# Substitutions in an antibody Fv against an HxlR-type protein

The target was an HTH hxlR-type domain-containing protein from Actinomycetota.

Target sequence: MLLGTLSAGAAGFAELGRGAHGISDSVLAERLVELQGAGLITRHVAPGPPVTVTYGLSEAGAALVPVLQQLGAWASAHLGERAK

Starting Fv, numbered sequentially along each chain: VH: QVQLQQPGAELVKPGASVKVSCKASGYTSTIYFMYWVKQRPGQGLEWIGRIRPNSGDINYNQKFKGKATLTVDKSSSTAYMQLSSLTSEDSAVYYCAIMYYEDLKKYEYWGQGTSVTVSS VL: DIVMTQSQKFMSTSVGDRVSVTCKASQNIGKYVAWYQQKPGQSPKALIYSASRRHSGVPDRFTGSGSGTDFTLTISNVQSEDLAEYFCQQYGYYPKTFGAGTKLELK

Modelled complex:
Amino acid sequence: MLLGTLSAGAAGFAELGRGAHGISDSVLAERLVELQGAGLITRHVAPGPPVTVTYGLSEAGAALVPVLQQLGAWASAHLGERAK
Amino acid sequence: QVQLQQPGAELVKPGASVKVSCKASGYTSTIYFMYWVKQRPGQGLEWIGRIRPNSGDINYNQKFKGKATLTVDKSSSTAYMQLSSLTSEDSAVYYCAIMYYEDLKKYEYWGQGTSVTVSS
Amino acid sequence: DIVMTQSQKFMSTSVGDRVSVTCKASQNIGKYVAWYQQKPGQSPKALIYSASRRHSGVPDRFTGSGSGTDFTLTISNVQSEDLAEYFCQQYGYYPKTFGAGTKLELK
């Protein structure tokens, strides 16, 4: 989960790709743009050398992470992660 | 407006190598990917791989590892694909493409293609 | 590799008609499908991404739909300039893969 990864601190695109197992970089870029458009993350471009791009949680994103963790705990308890 | 410039045609001999250029211009945002696609007549489209211009990071289709080598020259905004040990199976049209976001909108543009003909 | 199947190689249509091009993925790929148009002698042009989102400059008569494994490109009010080959592509997983294409013919 991208928001969960960013709760541990700001990260670059490659770092987020390593945490986003199983998806292409095109999907990663698309998800980051969607989260940015929703106001849950910020994208920061620092001038070089080298030029760097990092992503971090917004205030709203940081507030949402505990709620998502509670939802995940509820799902594990009541729906289970069953073999299907 | 974004433009991608590729050479129109390359005629090469079996066993040689060819390096196809792709020069990008007219964009204002950071390009996320530059990637390459092979098209043989009647055989559809095959994704070769992509390079991230900022980092130089590459992902190859395993089928093309050892055949294709992707590089980028950031100072000229030019991507290169080198094809090695050419055979008749490498005769195809090769497209480059770029993808970027601007104002949270996705943009994707393709070059006009380079026709590579492997013949003695 | 994920196989993208376009079951119809050719489709005949008339100006003003509505036509649907289908594409089936060999496994669930969510919404991560793109559609391309290619006219003879030209490079592919990106039409749709994320299954249903049009690229800038693409006419409203092109619509994309579907998720999971079944995807459709619909062209309403077909124009003569829409006669082309149409490819689907999955971009959710490496390697990215294309369908074999569907040629739209005027009849």

All structures and binding effects here were computed, not measured.

## Variant 1

Heavy Arg52 went to Leu, heavy Glu102 to Tyr and light Lys31 to Asn. Arg52 had packed against target Phe13, Lys31 had formed a salt bridge with target Glu34, and Glu102 had no steady partner. As a result, much predicted affinity was lost. No reliable pose emerged, but removing positive charges near an acidic helix plausibly hurt.

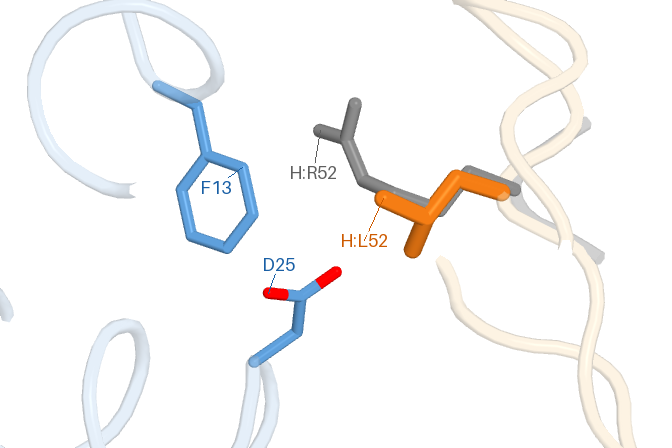
Heavy Arg52 to Leu near target Phe13 and Asp25, with the old side chain gray, the new one orange and target residues blue. Each close-up shows one of several predicted models, with close polar atoms joined by dashes; the text goes by what most predictions agree on, which may be fewer bonds.

## Variant 2

Heavy Tyr101, which rested on target Ala29 and Val33, went to Phe. Following this substitution, the modelled complex showed impaired binding. Its placement was uncertain, and the earlier contacts did not explain why losing the hydroxyl mattered.

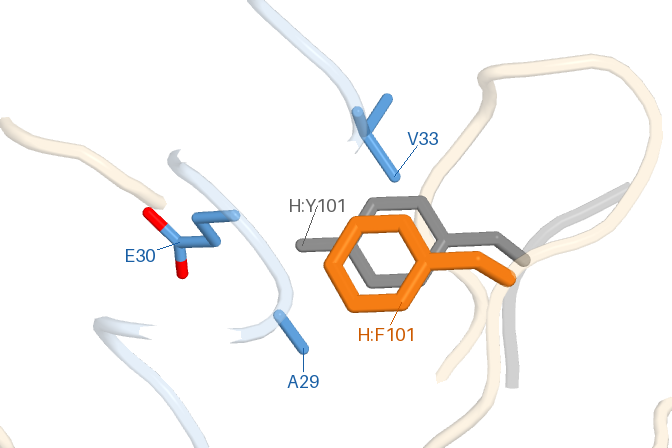
Heavy Tyr101 to Phe near target Ala29, Glu30 and Val33.

## Variant 3

Heavy Phe33 went to Asp, heavy Tyr101 to Leu and light Tyr32 to Trp. Phe33 had covered target Phe13, Asp25 and Ser26, and Tyr101 target Ala29 and Val33. Tyr32 had lain against target Val27 and Glu30 while hydrogen bonding to target Arg31.

Predicted binding went down sharply, leaving no dependable pose. A carboxylate beside target Asp25 may have been repelled, though either other substitution could have contributed.

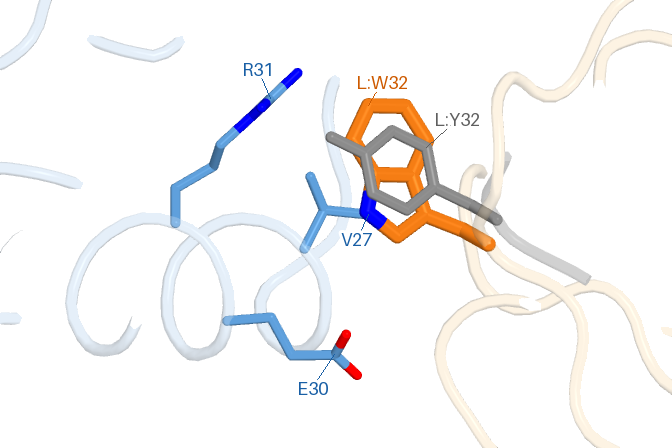
Light Tyr32 to Trp near target Val27, Glu30 and Arg31.

## Variant 4

Heavy Leu104 went to Asp, light Tyr49 to Ser and light Tyr91 to Gly. Leu104 had touched target Val33 and Gln36, while framework Tyr49 grazed target Glu30. Tyr91 had packed against target Val27 and Glu30, hydrogen bonding to the latter and, through its backbone, to target Ser24.

When these were modelled, the complex was strongly destabilized. No pose was trustworthy; stripping two rings and charging a hydrophobic contact probably cost too much packing.

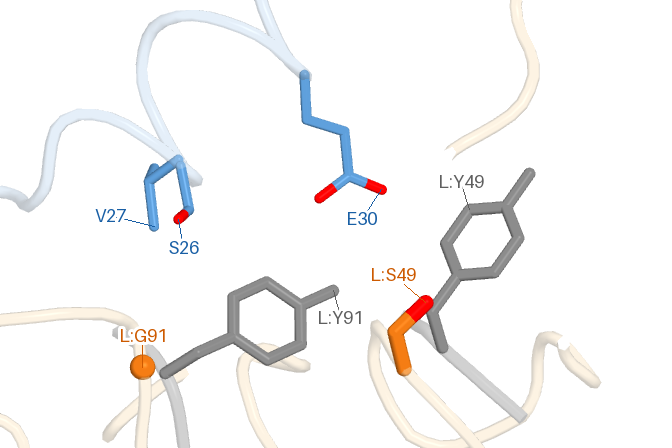
Light Tyr91 to Gly and Tyr49 to Ser near target Ser26, Val27 and Glu30.

## Variant 5

Heavy Arg52, against target Phe13, went to Asp. Light Tyr32 went to Thr and light Tyr91 to Phe, their hydrogen-bond partners having included target Arg31 and Glu30, respectively. Against the parent sequence, the predicted effect was a large reduction in binding. The geometry was unresolved, so charge reversal and lost hydrogen bonds both remained possible causes.

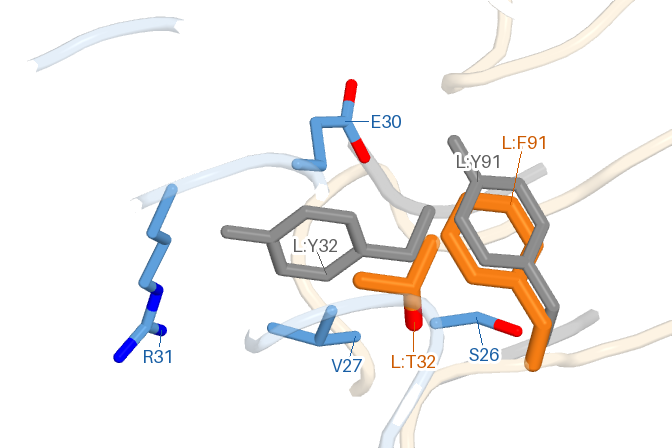
Light Tyr91 to Phe and Tyr32 to Thr near target Val27, Glu30 and Arg31.

## Variant 6

Heavy Ile31, which lacked a steady target contact, went to Leu. Predicted affinity was neither gained nor lost as a result. Leucine reached target Phe13 and Ala29, but this packing apparently added little, and the parent sequence stayed.

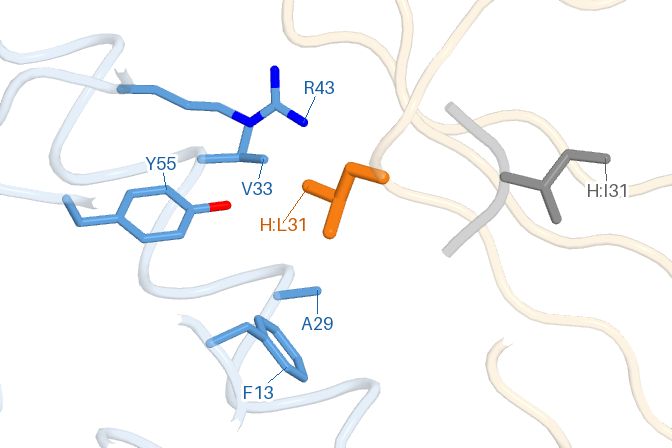
Heavy Ile31 to Leu near target Phe13 and Ala29, with the old binder laid onto the new pose.

## Variant 7

Heavy Lys105, in CDR-H3 and without a consistent target partner, went to Ile. Following this substitution, the complex showed improved predicted binding, and the variant became the parent sequence. Isoleucine made no steady contact either, so the gain was unexplained, though an effect on loop shape was conceivable.

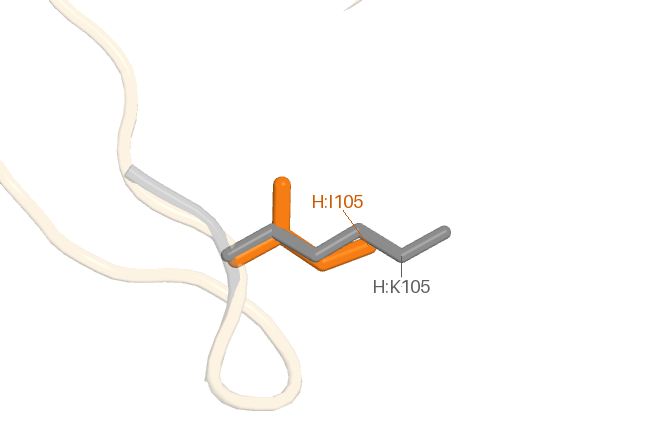
Heavy Lys105 to Ile, with no target residue close enough to draw.

## Variant 8

Heavy Ile31 went to Leu, heavy Lys106 to Arg and light Gly92 to Glu. Ile31 had no regular partner, Lys106 had brushed target Glu30, and Gly92 had shared a backbone hydrogen bond with target Ser24. Predicted binding went up, and all three were carried forward.

Arg106 formed a salt bridge with target Glu30, Glu92 kept the backbone bond while meeting target Val27, and Leu31 touched target Phe13. Since Leu31 alone had been neutral, arginine's longer reach or the glutamate's packing seemed likelier explanations.

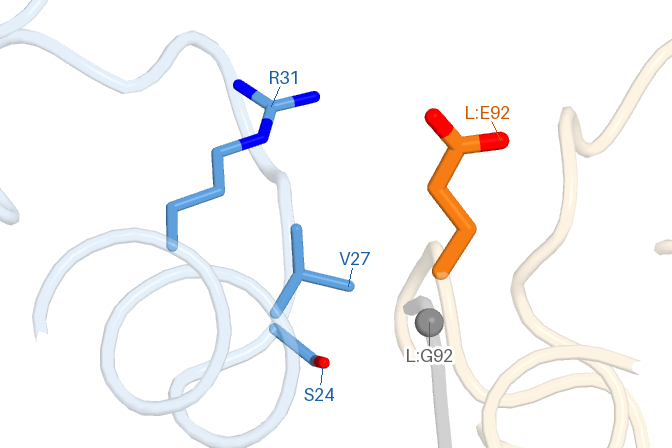
Light Gly92 to Glu near target Ser24, Val27 and Arg31.

## Variant 9

Heavy Phe33 went to Thr, light Tyr32 to Arg and light Arg53 to Lys. Phe33 had contacted target Phe13, Asp25 and Ala29, and Tyr32 target Val27, Glu30 and Arg31; Arg53 had no lasting contact. Once modelled, the complex was greatly destabilized and had no clear pose. Lost aromatic packing or repulsion from target Arg31 could have been responsible.

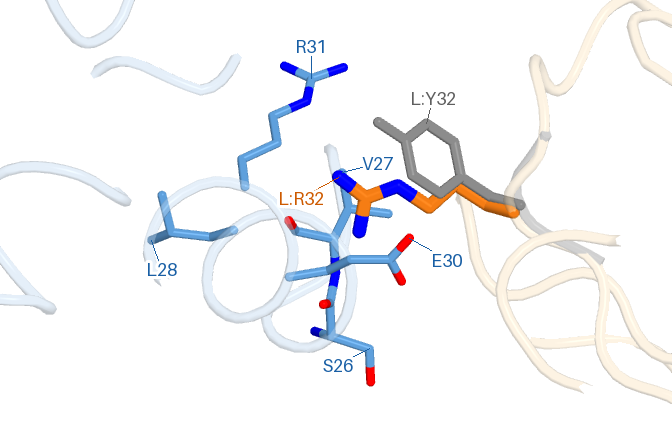
Light Tyr32 to Arg near target Val27, Glu30 and Arg31, with the variant laid onto the earlier design's pose.

## Variant 10

Heavy Thr30 went to Asn, light Tyr32 to Phe and light Tyr94 to Asn. They had hydrogen bonded to target Arg43, Arg31 and the Asp25 backbone, respectively. The computed effect, relative to the parent sequence, was a steep reduction in binding.

All those bonds disappeared, as did a salt bridge between heavy Arg52 and target Asp25. Phe32 still packed against target Val27 and Glu30, and Asn94 against target Ser24, suggesting that packing could not replace the polar contacts.

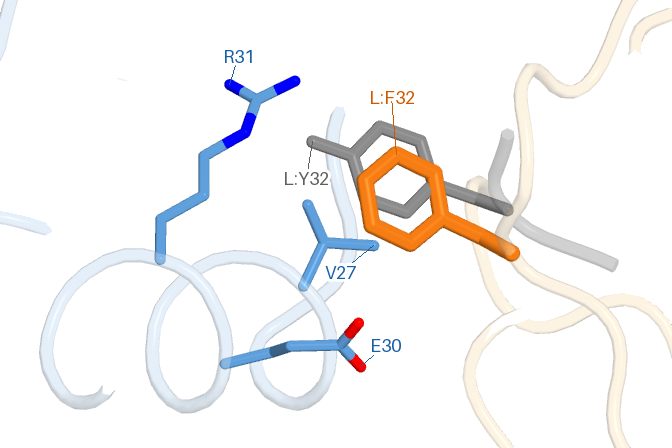
Light Tyr32 to Phe near target Val27, Glu30 and Arg31.

## Variant 11

Heavy Tyr35 went to Met, heavy Leu104 to Ile and light Glu92 to Asp. Tyr35 had no steady contact, Leu104 had met target Val33 and Gln36, and Glu92 target Ser24 and Val27. As a result, a great deal of predicted affinity was lost.

Ile104 lost target Gln36, and the shorter Asp92 lost target Val27, so reach may have mattered. Met35 did not engage the target, but might have disturbed support for the loops.

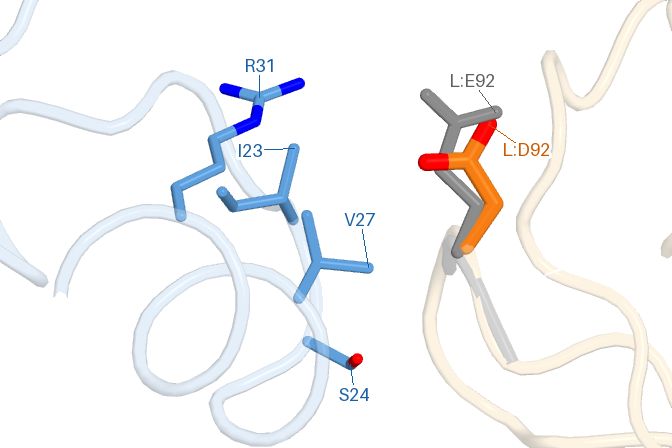
Light Glu92 to Asp near target Ser24, Val27 and Arg31.

## Variant 12

Heavy Phe33 and Tyr101 both went to Met, and heavy Met99 to Ser. Phe33 had touched target Phe13, Asp25 and Ala29, Tyr101 target Ala29 and Val33, and Met99 target Ser26. Following these substitutions, modelled binding was impaired.

Met33 kept only target Asp25 and Ser99 scarcely reached target Ser26, although Met101 added target Glu30. Heavy Asp57 gained a salt bridge to target Arg18, but heavy Arg52 came near that like charge, and heavy Thr30 lost its hydrogen bond. The lost contacts apparently outweighed the new ones.

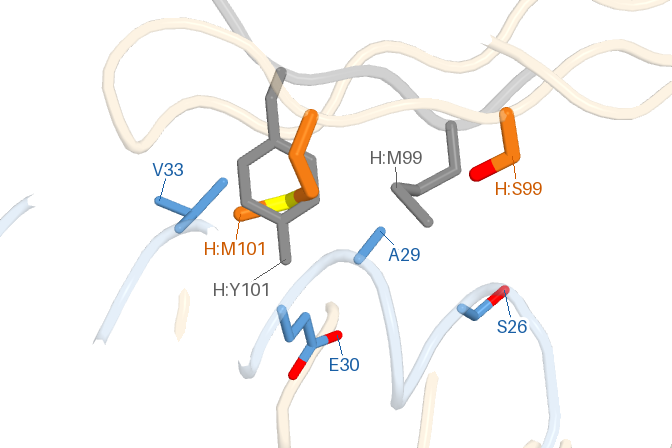
Heavy Tyr101 to Met and Met99 to Ser near target Ser26, Ala29, Glu30 and Val33.

## Variant 13

Heavy Ser55 went to Asp, heavy Tyr101 to Phe and light Tyr93 to Ser. Ser55 had no stable partner, Tyr101 had sat on target Ala29 and Val33, and Tyr93 on target Gly22 and Ile23. Predicted binding went up, making this the parent sequence.

Phe101 added packing against target Glu30, Asp55 grazed target Ala14, and Ser93 only skimmed target Gly22 and Ser24. Light Glu92 lost target Val27, so that contact seemed dispensable. Because Phe101 alone had hurt earlier, the gain presumably depended on its companions or the changed background.

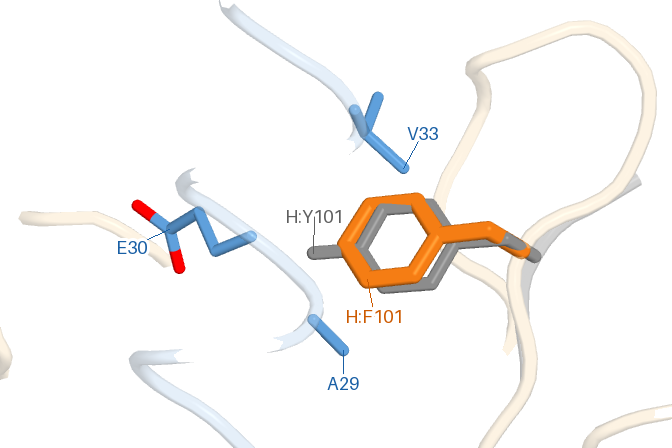
Heavy Tyr101 to Phe near target Ala29, Glu30 and Val33.

## Variant 14

Heavy Thr30 went to Lys, heavy Arg50 to Tyr and light Tyr94 to Thr. Thr30 had bonded to target Arg43, while Arg50 and Tyr94 held target Asp25 by its charge and backbone. When modelled, the complex was severely destabilized, with no credible pose. Loosening the hold on Asp25 and placing lysine near Arg43 were both plausible causes.

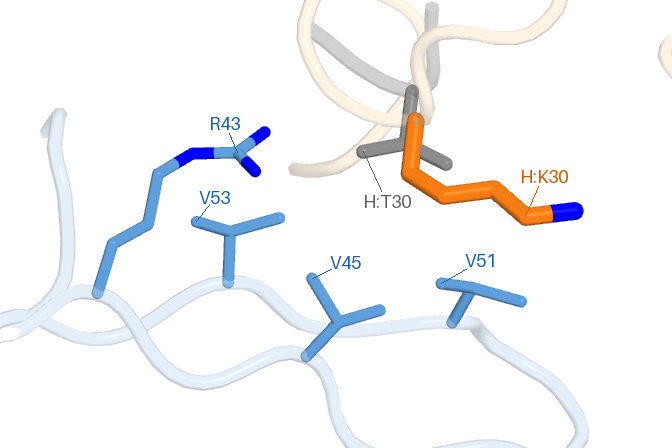
Heavy Thr30 to Lys near target Arg43, Val45, Val51 and Val53.

## Variant 15

Heavy Arg52 and Phe101 both went to Leu, and light Tyr32 to Gln. Arg52 had engaged target Phe13 and Asp25, Phe101 target Ala29, Glu30 and Val33, and Tyr32 target Val27, Glu30 and Arg31. Against the parent sequence, the predicted effect was a major reduction in binding. The Fv could not be placed reliably, perhaps because it gave up both a salt bridge and aromatic surface.

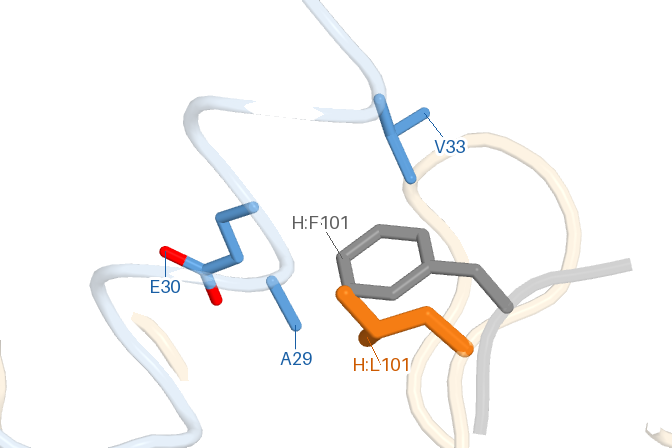
Heavy Phe101 to Leu near target Ala29, Glu30 and Val33.

## Variant 16

Heavy Asp55 went to Gly, light Tyr32 to Pro and light Tyr91 to Arg. Asp55 had brushed target Ala14, while the tyrosines covered target Val27 and Glu30 and hydrogen bonded to that helix. As a result, predicted affinity fell heavily. No convincing pose remained; besides the loss of both rings, proline may have distorted CDR-L1.

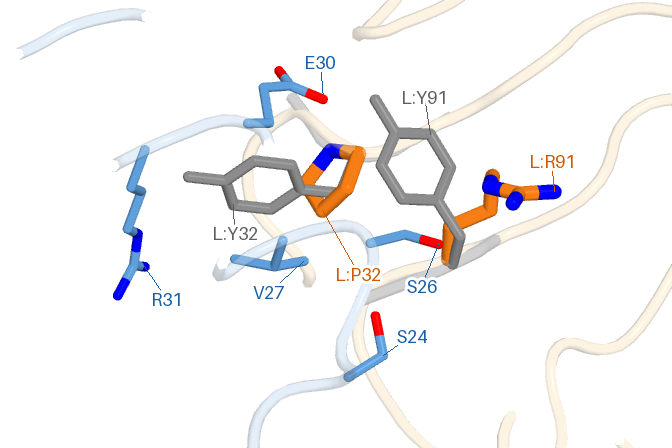
Light Tyr91 to Arg and Tyr32 to Pro near target Val27, Glu30 and Arg31, with the variant laid onto the earlier design's pose.

## Variant 17

Light Gly30, which had no steady target contact, went to Asp. Following this substitution, modelled binding was essentially unchanged. Aspartate found no partner either, which probably explained the tolerance, and it was not kept.

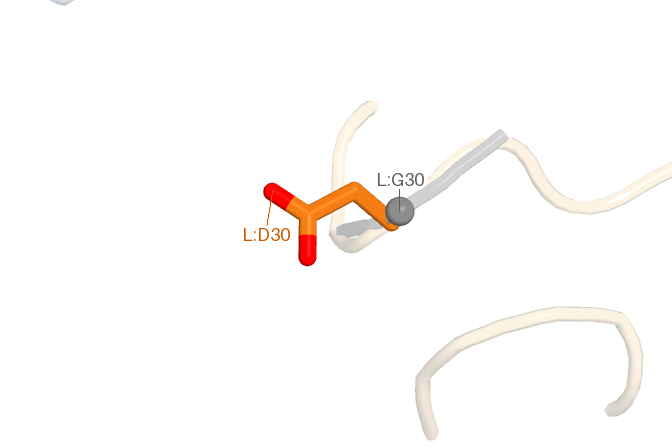
Light Gly30 to Asp, with no target residue close enough to draw.

## What the predictions favored

Variant 13 was the best design: VH: QVQLQQPGAELVKPGASVKVSCKASGYTSTLYFMYWVKQRPGQGLEWIGRIRPNDGDINYNQKFKGKATLTVDKSSSTAYMQLSSLTSEDSAVYYCAIMYFEDLIRYEYWGQGTSVTVSS VL: DIVMTQSQKFMSTSVGDRVSVTCKASQNIGKYVAWYQQKPGQSPKALIYSASRRHSGVPDRFTGSGSGTDFTLTISNVQSEDLAEYFCQQYESYPKTFGAGTKLELK

It carried heavy Leu31, Asp55, Phe101, Ile105 and Arg106, plus light Glu92 and Ser93. Its predicted binding was far better than the starting design's, with moderate confidence in the interface.

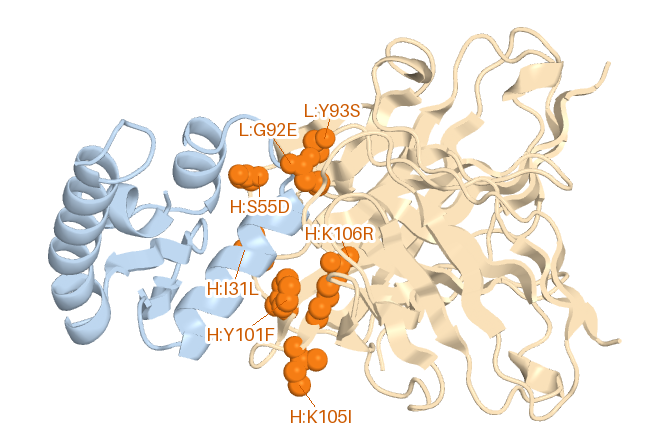
The final complex, with the target pale blue, the binder pale orange and side chains differing from the start as orange spheres.

The predictions favored positive side chains facing the target's acidic helix: heavy Arg50 and Arg52 at target Asp25, heavy Arg106 at target Glu30, and light Lys31 at target Glu34. They also favored tyrosines at light 32, 91 and 94, combining packing with hydrogen bonds, and a small hydrogen-bonding side chain, heavy Thr30, at target Arg43. Hydrophobic cover came from heavy Phe33 at target Phe13, with an aromatic ring at heavy 101 and leucine at heavy 104 around target Val33.

They disfavored removing those rings or charges, or placing like charges together. Every variant that replaced light Tyr32, light Tyr91 or heavy Arg52 fared far worse, although none isolated those positions. Predicted gains came from keeping that core while making conservative contact changes or altering the interface's edge.